The starting design was a nanobody set against a response regulator transcription factor from a Ktedonobacterales bacterium.

Target sequence: MSYPASLTVLVADPDRAQQQIVAECLRSRYQVVAARSIAETVDVIARSRPQILLLELDMPDGDALPLVRKIREERSTQHMIIACVTRRSAIRDKVTGFQAGADDYIVKPINPETFLWRVVLLSRLRQLTY

Starting nanobody: QVQLQESGGGLVQAGSSLRLACAATGSIFSKYVMGWYRQAPGKQRGMVAIISAKGLTTYADSVKGRFTISRDNAKNTVYLQMNSLKPEDTATYYCHATRARDPYDSTDSDDYWGQGTQVTVSS

Folding the sequences together gives this model.
């Protein structure tokens, strides 16, 4: 029996410790790529074509929320699964994130014991939307 | 090495337009994500507009609809067309080029900045 190739998850986050924690949670099931700014995120999306984006909204080069809207506007990326993974925790921040087109909103700190399974559920969401 | 040189800044009245240009030398321009950033006195440098190697653009909310980023790979130049300028747009504008050399290792990227060009918008 052959399995499909692993899905690629882009972890877009400027915090190196957060990057390491997320990669350790995911590496058993996912190919993980990294970016540390909005500009790097745009570059890696074009080159690696990830299926899942885990996006910190507070980037060193600005607010990443406009990038969420842009991803949804572009035919080539509009079906990418996007989860915001951020310390922004106000109800309005969550509403704005979903209105921009995020599929999930995860307030930091993440729980390393359960984070993989949250991403697995996002993978299933992608499969259901063909 | 990539070297970036901005031009087109100046002093203009509110409501006016300016076109910034950034010429790149010394490397493969067409593979880089290019961007315009700005820094006003007392503020941190922030993204204005980014354009990917394949032409995907994104803008800060404060400039969307007024500013347009474009690139001409044959001339190794990125542009920022700035319309309906406001005093709040007054800043030093910097050209930026970046490329992750290995997406699987976020510590290995090329990252280049220009020297900046001043844009001043009077009321």
């Amino acid at each position: 029996m052959s399995y499909p190739a692993s899905l690629t998850v882009l972890v877009a986050d400027p915090d190196r410790a957060q990057q390491q924690i997320v990669a350790e949670c995911l590496r058993s099931r996912y190919q993980v790529v990294a970016a540390r700014s909005i500009a790097e995120t745009v570059d890696v999306i074009a080159r690696s074509r990830p299926q899942i984006l885990l996006l910190e909204l507070d980037m060193p080069d600005g607010d990443a929320l406009p990038l969420v809207r842009k991803i949804r506007e572009e035919r080539s990326t509009q079906h990418m699964i996007i989860a915001c993974v951020t310390r922004r925790s106000a109800i309005r921040d969550k509403v704005t994130g979903f209105q921009a087109g995020a599929d999930d909103y995860i307030v930091k700190p993440i729980n390393p014991e359960t984070f993989l399974w949250r991403v697995v559920l996002l993978s299933r969401l992608r499969q259901l939307t063909y | 090495q990539v070297q970036l040189q901005e031009s087109g800044g100046g002093l203009v009245q509110a409501g006016s337009s300016l076109r910034l240009a950034c010429a790149a030398t010394g490397s493969i321009f067409s593979k880089y994500v290019m961007g315009w950033y700005r820094q006003a006195p007392g503020k941190q440098r922030g993204m204005v507009a980014i354009i990917s190697a394949k032409g995907l653009t994104t803008y800060a909310d404060s400039v969307k609809g007024r500013f347009t980023i474009s690139r001409d790979n044959a001339k190794n130049t990125v542009y920022l067309q700035m319309n309906s300028l406001k005093p709040e747009d007054t800043a030093t504008y910097y050209c930026h080029a970046t490329r992750a050399r290995d997406p699987y290792d976020s510590t290995d990227s090329d990252d280049y900045w220009g020297q900046g060009t001043q844009v001043t918008v009077s009321s």

Residues are numbered sequentially along each chain, without an antibody scheme. All structures and binding changes here were computed by a model, and none was measured.

The binder lay across two target helices. Its Val33 and Ile50 covered the region around target Ala39 and Val42, while CDR2 met target Lys70 and Glu74. Framework Asp61 and Lys64 formed salt bridges with target Arg69 and Glu73, and CDR3 reached target Ala34, Glu40, Asp43 and Arg47. Each step edited the best design so far, called the parent.

## Step 1: position 106

The edit p.Ser106Glu replaced a CDR3 serine resting on target Ala34. The variant was predicted to underperform the parent, which was kept. No reliable pose emerged, so the contacts offered no explanation.

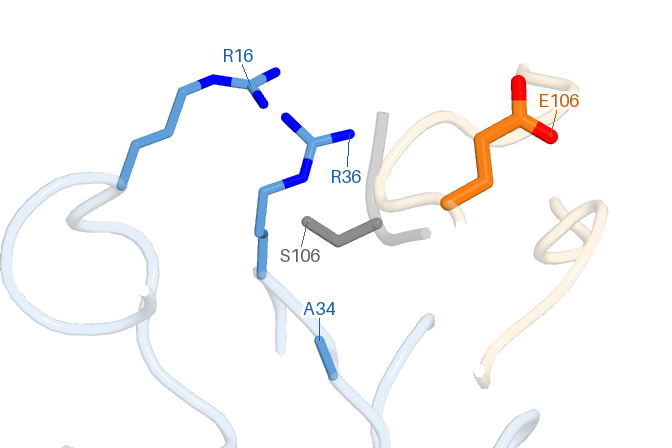
The edit p.Ser106Glu, overlaid on the parent's pose near target Arg16, Ala34 and Arg36, with the old side chain gray, the new one orange and target residues blue. Dashes in these pictures mark polar contacts in a single prediction; the text goes by what most predictions agree on, which may be fewer bonds.

## Step 2: positions 52 and 58

In CDR2, p.Ser52Phe replaced a residue grazing target Val42, and p.Thr58Phe one lying against target Lys70. Modelled binding was far weaker, and both were dropped. The binder could not be placed with confidence. Either ring may have been too bulky.

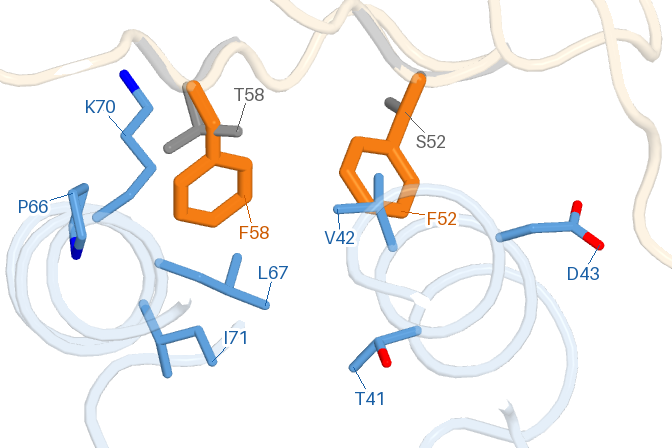
The edits p.Ser52Phe and p.Thr58Phe, overlaid on the parent's pose near target Val42, Pro66, Leu67 and Lys70.

## Step 3: positions 99 and 104

Binder Arg99 lay against the like-charged target Arg47, and Tyr104 against target Gln31 and Val33. With p.Arg99Lys and p.Tyr104Arg swapped in, the design became a weaker predicted binder and was discarded. Lys99 made no lasting contact, and Arg104 only brushed target Val32 and Val33. Other contacts vanished, including the hydrogen bond from binder Ala100 to target Asp43, suggesting that the pair unsettled the loop.

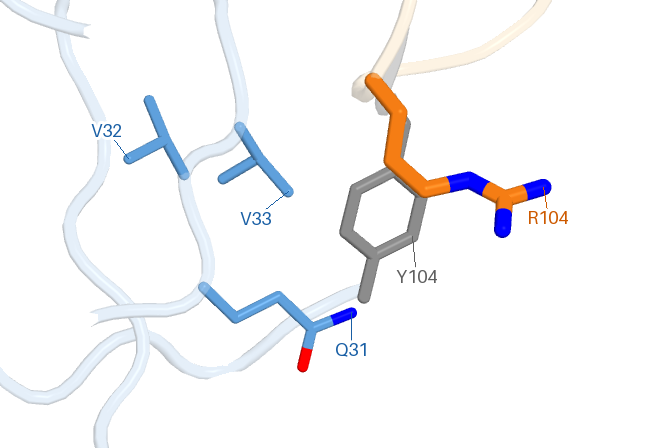
The edit p.Tyr104Arg beside target Gln31, Val32 and Val33.

## Step 4: position 106

The edit p.Ser106Val put a branched, nonpolar group in place of the serine on target Ala34. It greatly weakened predicted affinity and was not kept. Without a trustworthy pose the cause stayed uncertain, though branching may have restricted the loop's backbone.

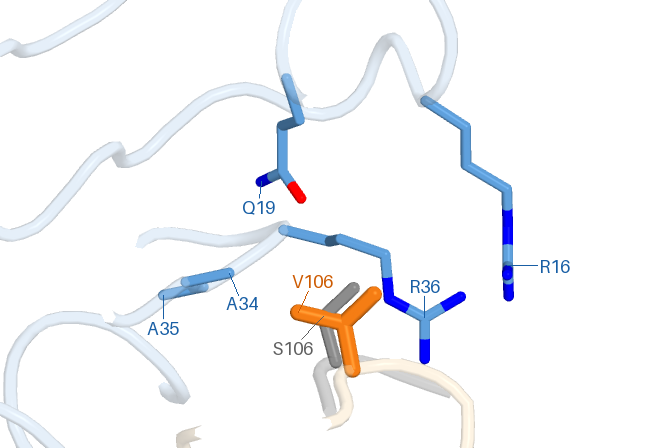
The edit p.Ser106Val near target Arg16, Ala34 and Arg36.

## Step 5: positions 96 and 100

Binder His96 grazed target Ala39, and the Ala100 backbone hydrogen-bonded to target Asp43 and Arg47. Carrying p.His96Leu and p.Ala100Asp, the binder was severely impaired in modelled binding, so the parent stayed. The pose was uncertain. A larger, acidic side chain near target Asp43 may have disrupted the backbone bonds, but neither edit was tried alone.

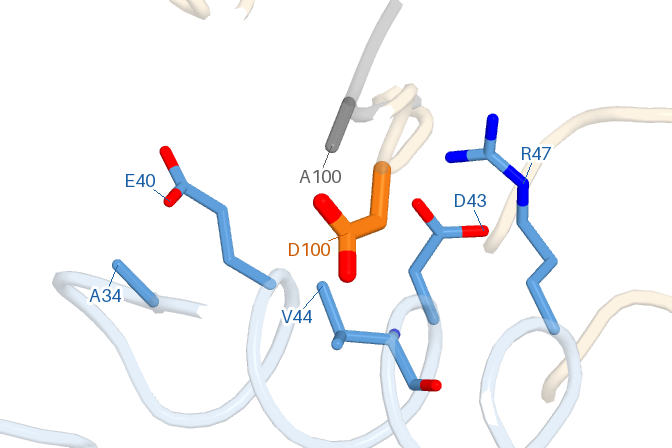
The edit p.Ala100Asp, overlaid on the parent's pose near target Glu40, Asp43 and Arg47.

## Step 6: position 109

The edit p.Ser109Asn changed a hydrogen-bond partner of target Glu40. The variant was expected to bind worse and was set aside. Asn109 kept the bond, but binder Pro103 lost its packing on target Val33. The larger amide perhaps shifted the loop.

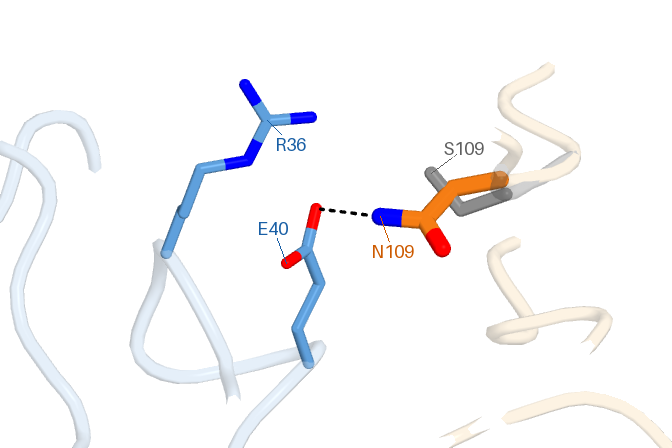
The edit p.Ser109Asn beside target Arg36 and Glu40.

## Step 7: positions 98 and 99

Binder Thr98 sat on target Ala39, and Arg99 on target Arg47. With p.Thr98Val and p.Arg99His, predicted performance was about that of the parent, which remained. Both new residues kept those contacts. The close pairing of positive charges disappeared without evident gain, suggesting that it had cost little.

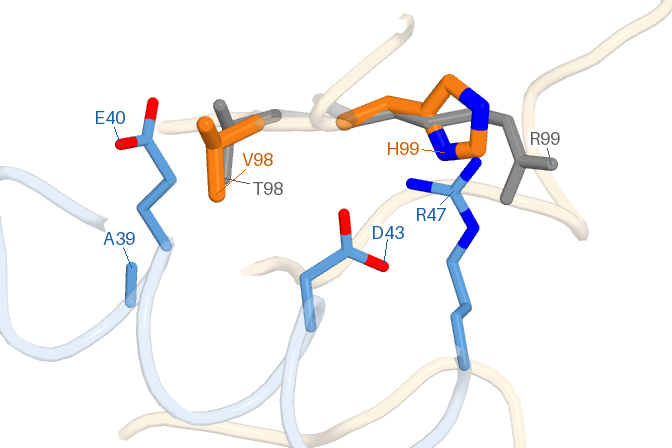
The edits p.Thr98Val and p.Arg99His near target Ala39, Asp43 and Arg47.

## Step 8: positions 102 and 106

The edit p.Asp102Leu changed a residue with no stable target contact, while p.Ser106Gly trimmed the serine on target Ala34. Computed binding was far stronger, and this variant became the parent. Leu102 made no stable contact either, but the Gly106 backbone hydrogen-bonded to target Arg36. Binder Pro103 released target Val33, Ala34 and Val44. Glycine's flexibility, the loss of aspartate's charge, or both may have let CDR3 settle differently.

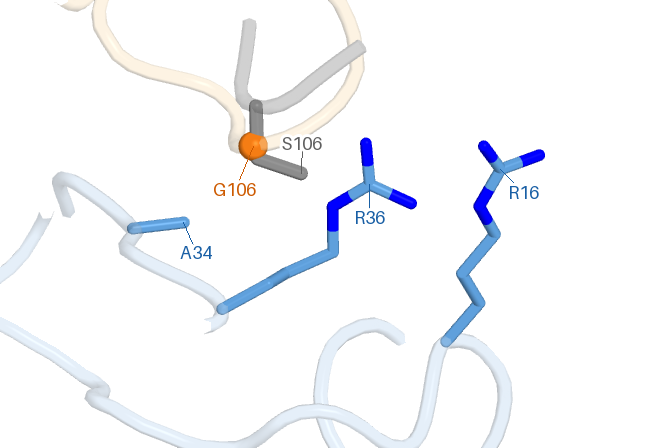
The edit p.Ser106Gly near target Arg16, Ala34 and Arg36.

## Step 9: positions 100 and 106

The binder's backbone bonded to target Asp43 and Arg47 at Ala100, and to target Arg36 at Gly106. Swapping in p.Ala100Leu and p.Gly106Ala gave a much weaker predicted binder, which was dropped. No dependable pose was found. As in step 5, enlarging residue 100 may have crowded the target helix, although the second edit could also have been responsible.

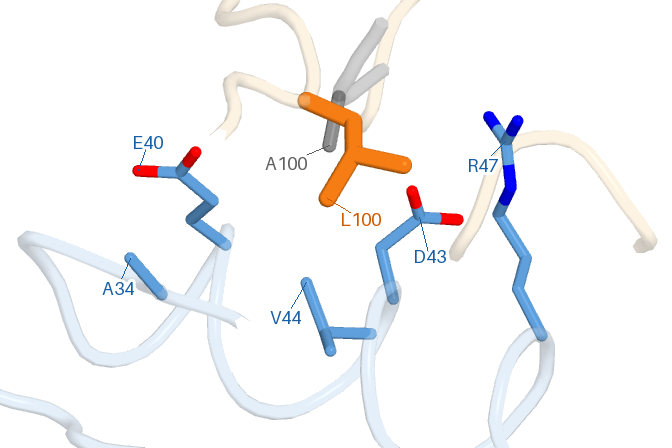
The edit p.Ala100Leu near target Asp43, Val44 and Arg47.

## Step 10: position 58

In this parent, binder Thr58 only skimmed target Pro66, Leu67 and Lys70. The edit p.Thr58Val improved predicted affinity and was carried forward. Val58 packed against those same residues. Exchanging a hydroxyl for a methyl preserved the shape and probably suited the nonpolar surface formed by proline, leucine and the lysine's carbon chain.

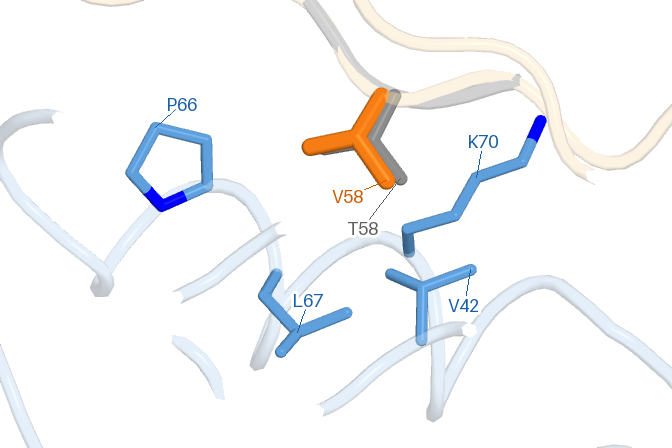
The edit p.Thr58Val beside target Pro66, Leu67 and Lys70.

## Step 11: positions 58 and 107

Binder Val58 lay on that same patch, and Thr107 grazed target Arg36. Carrying p.Val58Ile and p.Thr107Asn, the binder was essentially unchanged in modelled binding, and the parent stood. Ile58 kept the packing and the Asn107 backbone bonded to target Arg36, but binder Ile50 lost target Val42. Gains and losses may have cancelled.

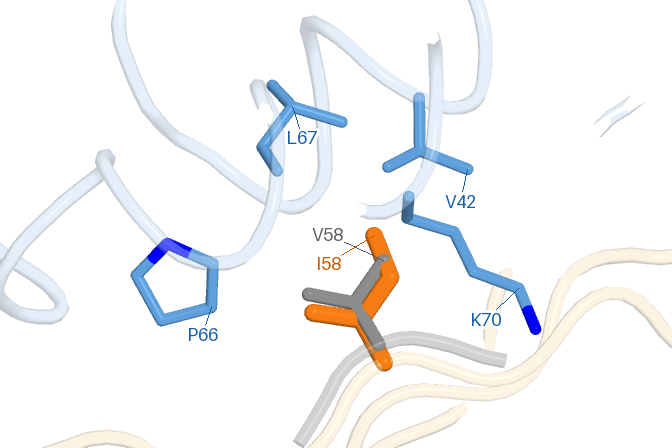
The edit p.Val58Ile near target Val42, Pro66, Leu67 and Lys70.

## Step 12: positions 104 and 106

By now, binder Tyr104 packed against target Val33, Val44, Arg47 and Ser48 and hydrogen-bonded to target Ala34 and Arg47, while Gly106 bonded to target Arg36. With p.Tyr104Lys and p.Gly106Arg, the binder was expected to bind about the same, and neither was adopted. Neither new residue held a steady contact. Instead, binder Leu102 packed on target Val44 and Arg47, and Pro103 on target Val33, so the loop apparently compensated by rearranging.

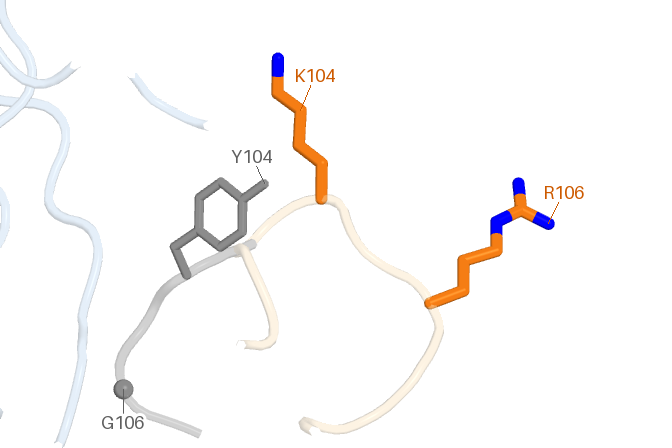
The edits p.Tyr104Lys and p.Gly106Arg, with the parent overlaid on the new pose and no target residue close enough to draw.

## Step 13: positions 56 and 98

Binder Leu56 touched target Lys70 and Glu74, and Thr98 touched target Ala39. The variant with p.Leu56Phe and p.Thr98Val was predicted to outperform the parent and replaced it. Phe56 kept leucine's contacts and also reached target Val42, Leu67 and Ile71, while binder Thr57 gained a hydrogen bond to target Lys70. Val98 stayed on target Ala39. The ring plausibly filled a hydrophobic groove between the helices, though its contribution was not isolated.

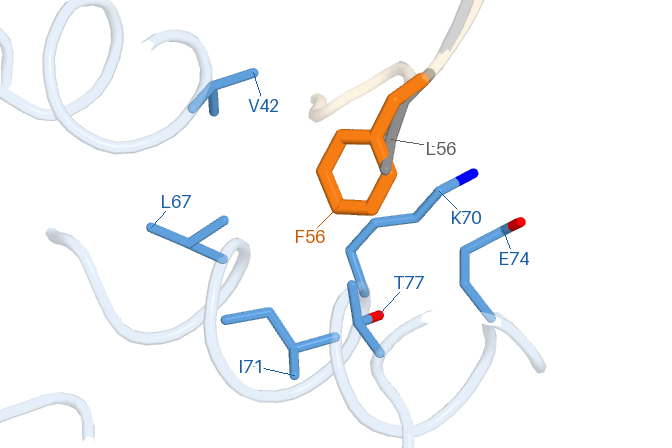
The edit p.Leu56Phe among target Val42, Leu67, Lys70, Ile71 and Glu74.

## Step 14: positions 52 and 99

The edit p.Ser52Asn changed the serine grazing target Val42, and p.Arg99Tyr the arginine against target Arg47. Computed binding was about as strong as in the parent, which was retained. Asn52 brushed target Val42 and Ala46, and Tyr99 packed on and hydrogen-bonded to target Arg47. Binder Val33 lost target Ala39 and Phe56 lost target Ile71, possibly offsetting the new bond.

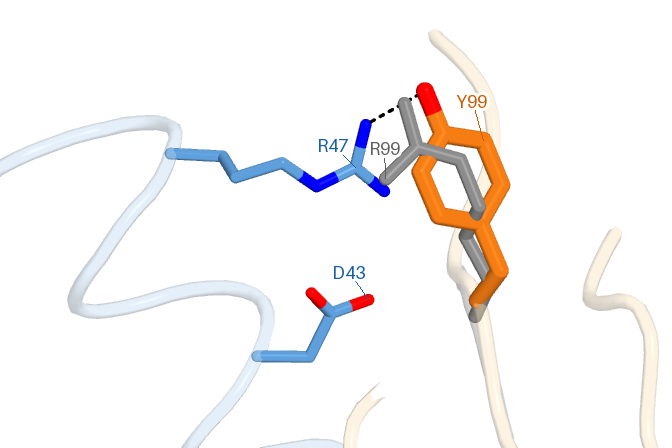
The edit p.Arg99Tyr beside target Asp43 and Arg47.

## Step 15: position 33

In CDR1, binder Val33 rested on target Ala39 and Asp43. Swapping in p.Val33Thr left predicted binding much like the parent's, and the edit was not kept. Thr33 hydrogen-bonded to target Asp43 but left target Ala39. Binder Lys54 gained a bond to the backbone of target Ala46 while nearing the like-charged Arg49, and binder Tyr104 lost its hold on target Ala34 and Arg47. The changes seemed to balance.

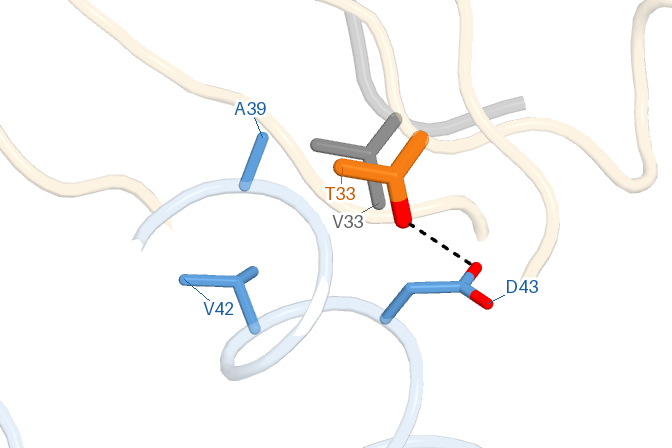
The edit p.Val33Thr near target Ala39, Val42 and Asp43.

## The final design and its target

The best design came from step 13 and carried p.Leu56Phe, p.Thr58Val, p.Thr98Val, p.Asp102Leu and p.Ser106Gly. Its interface was modelled with confidence, and it was predicted to bind far better than the start.

Final nanobody: QVQLQESGGGLVQAGSSLRLACAATGSIFSKYVMGWYRQAPGKQRGMVAIISAKGFTVYADSVKGRFTISRDNAKNTVYLQMNSLKPEDTATYYCHAVRARLPYDGTDSDDYWGQGTQVTVSS

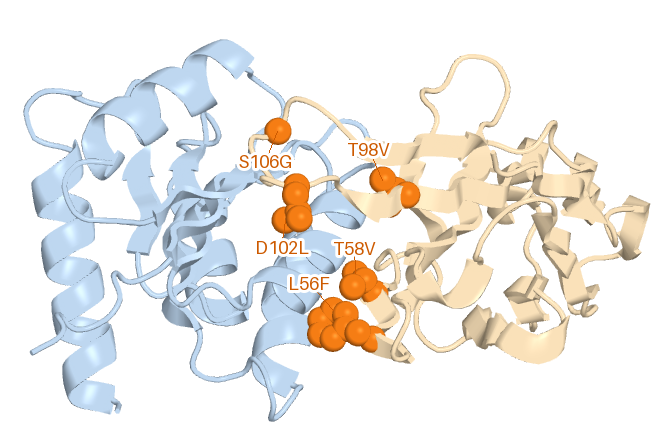
The whole final complex, with the target pale blue, the binder pale orange and side chains that differ from the start as orange spheres.

The predictions favored nonpolar CDR2 side chains on the surface around target Val42, Pro66, Leu67, Lys70 and Ile71: an aromatic ring at binder position 56 and a compact, branched residue at 58. Binder Val33, Ile50 and Val98 covered target Ala39. Framework Tyr37 and Met47 held target Asp61, and the salt bridges to target Arg69 and Glu73 persisted, although none of these framework positions was varied.

In CDR3, the predictions favored alanine at 100 for backbone bonds to target Asp43 and Arg47, serine at 109 facing target Glu40, and Gly106 together with Leu102. Binder Tyr104 made broad contact but was replaceable in one rearranged loop, and position 99 accepted histidine or tyrosine in paired edits.

The predictions argued against glutamate or valine at 106 in the starting loop and asparagine at 109. Less certainly, because the edits came in pairs, they disfavored larger residues at 100, phenylalanines at 52 and 58 together, and Lys99 with Arg104. An added hydrogen bond often brought no predicted gain when contacts were lost elsewhere.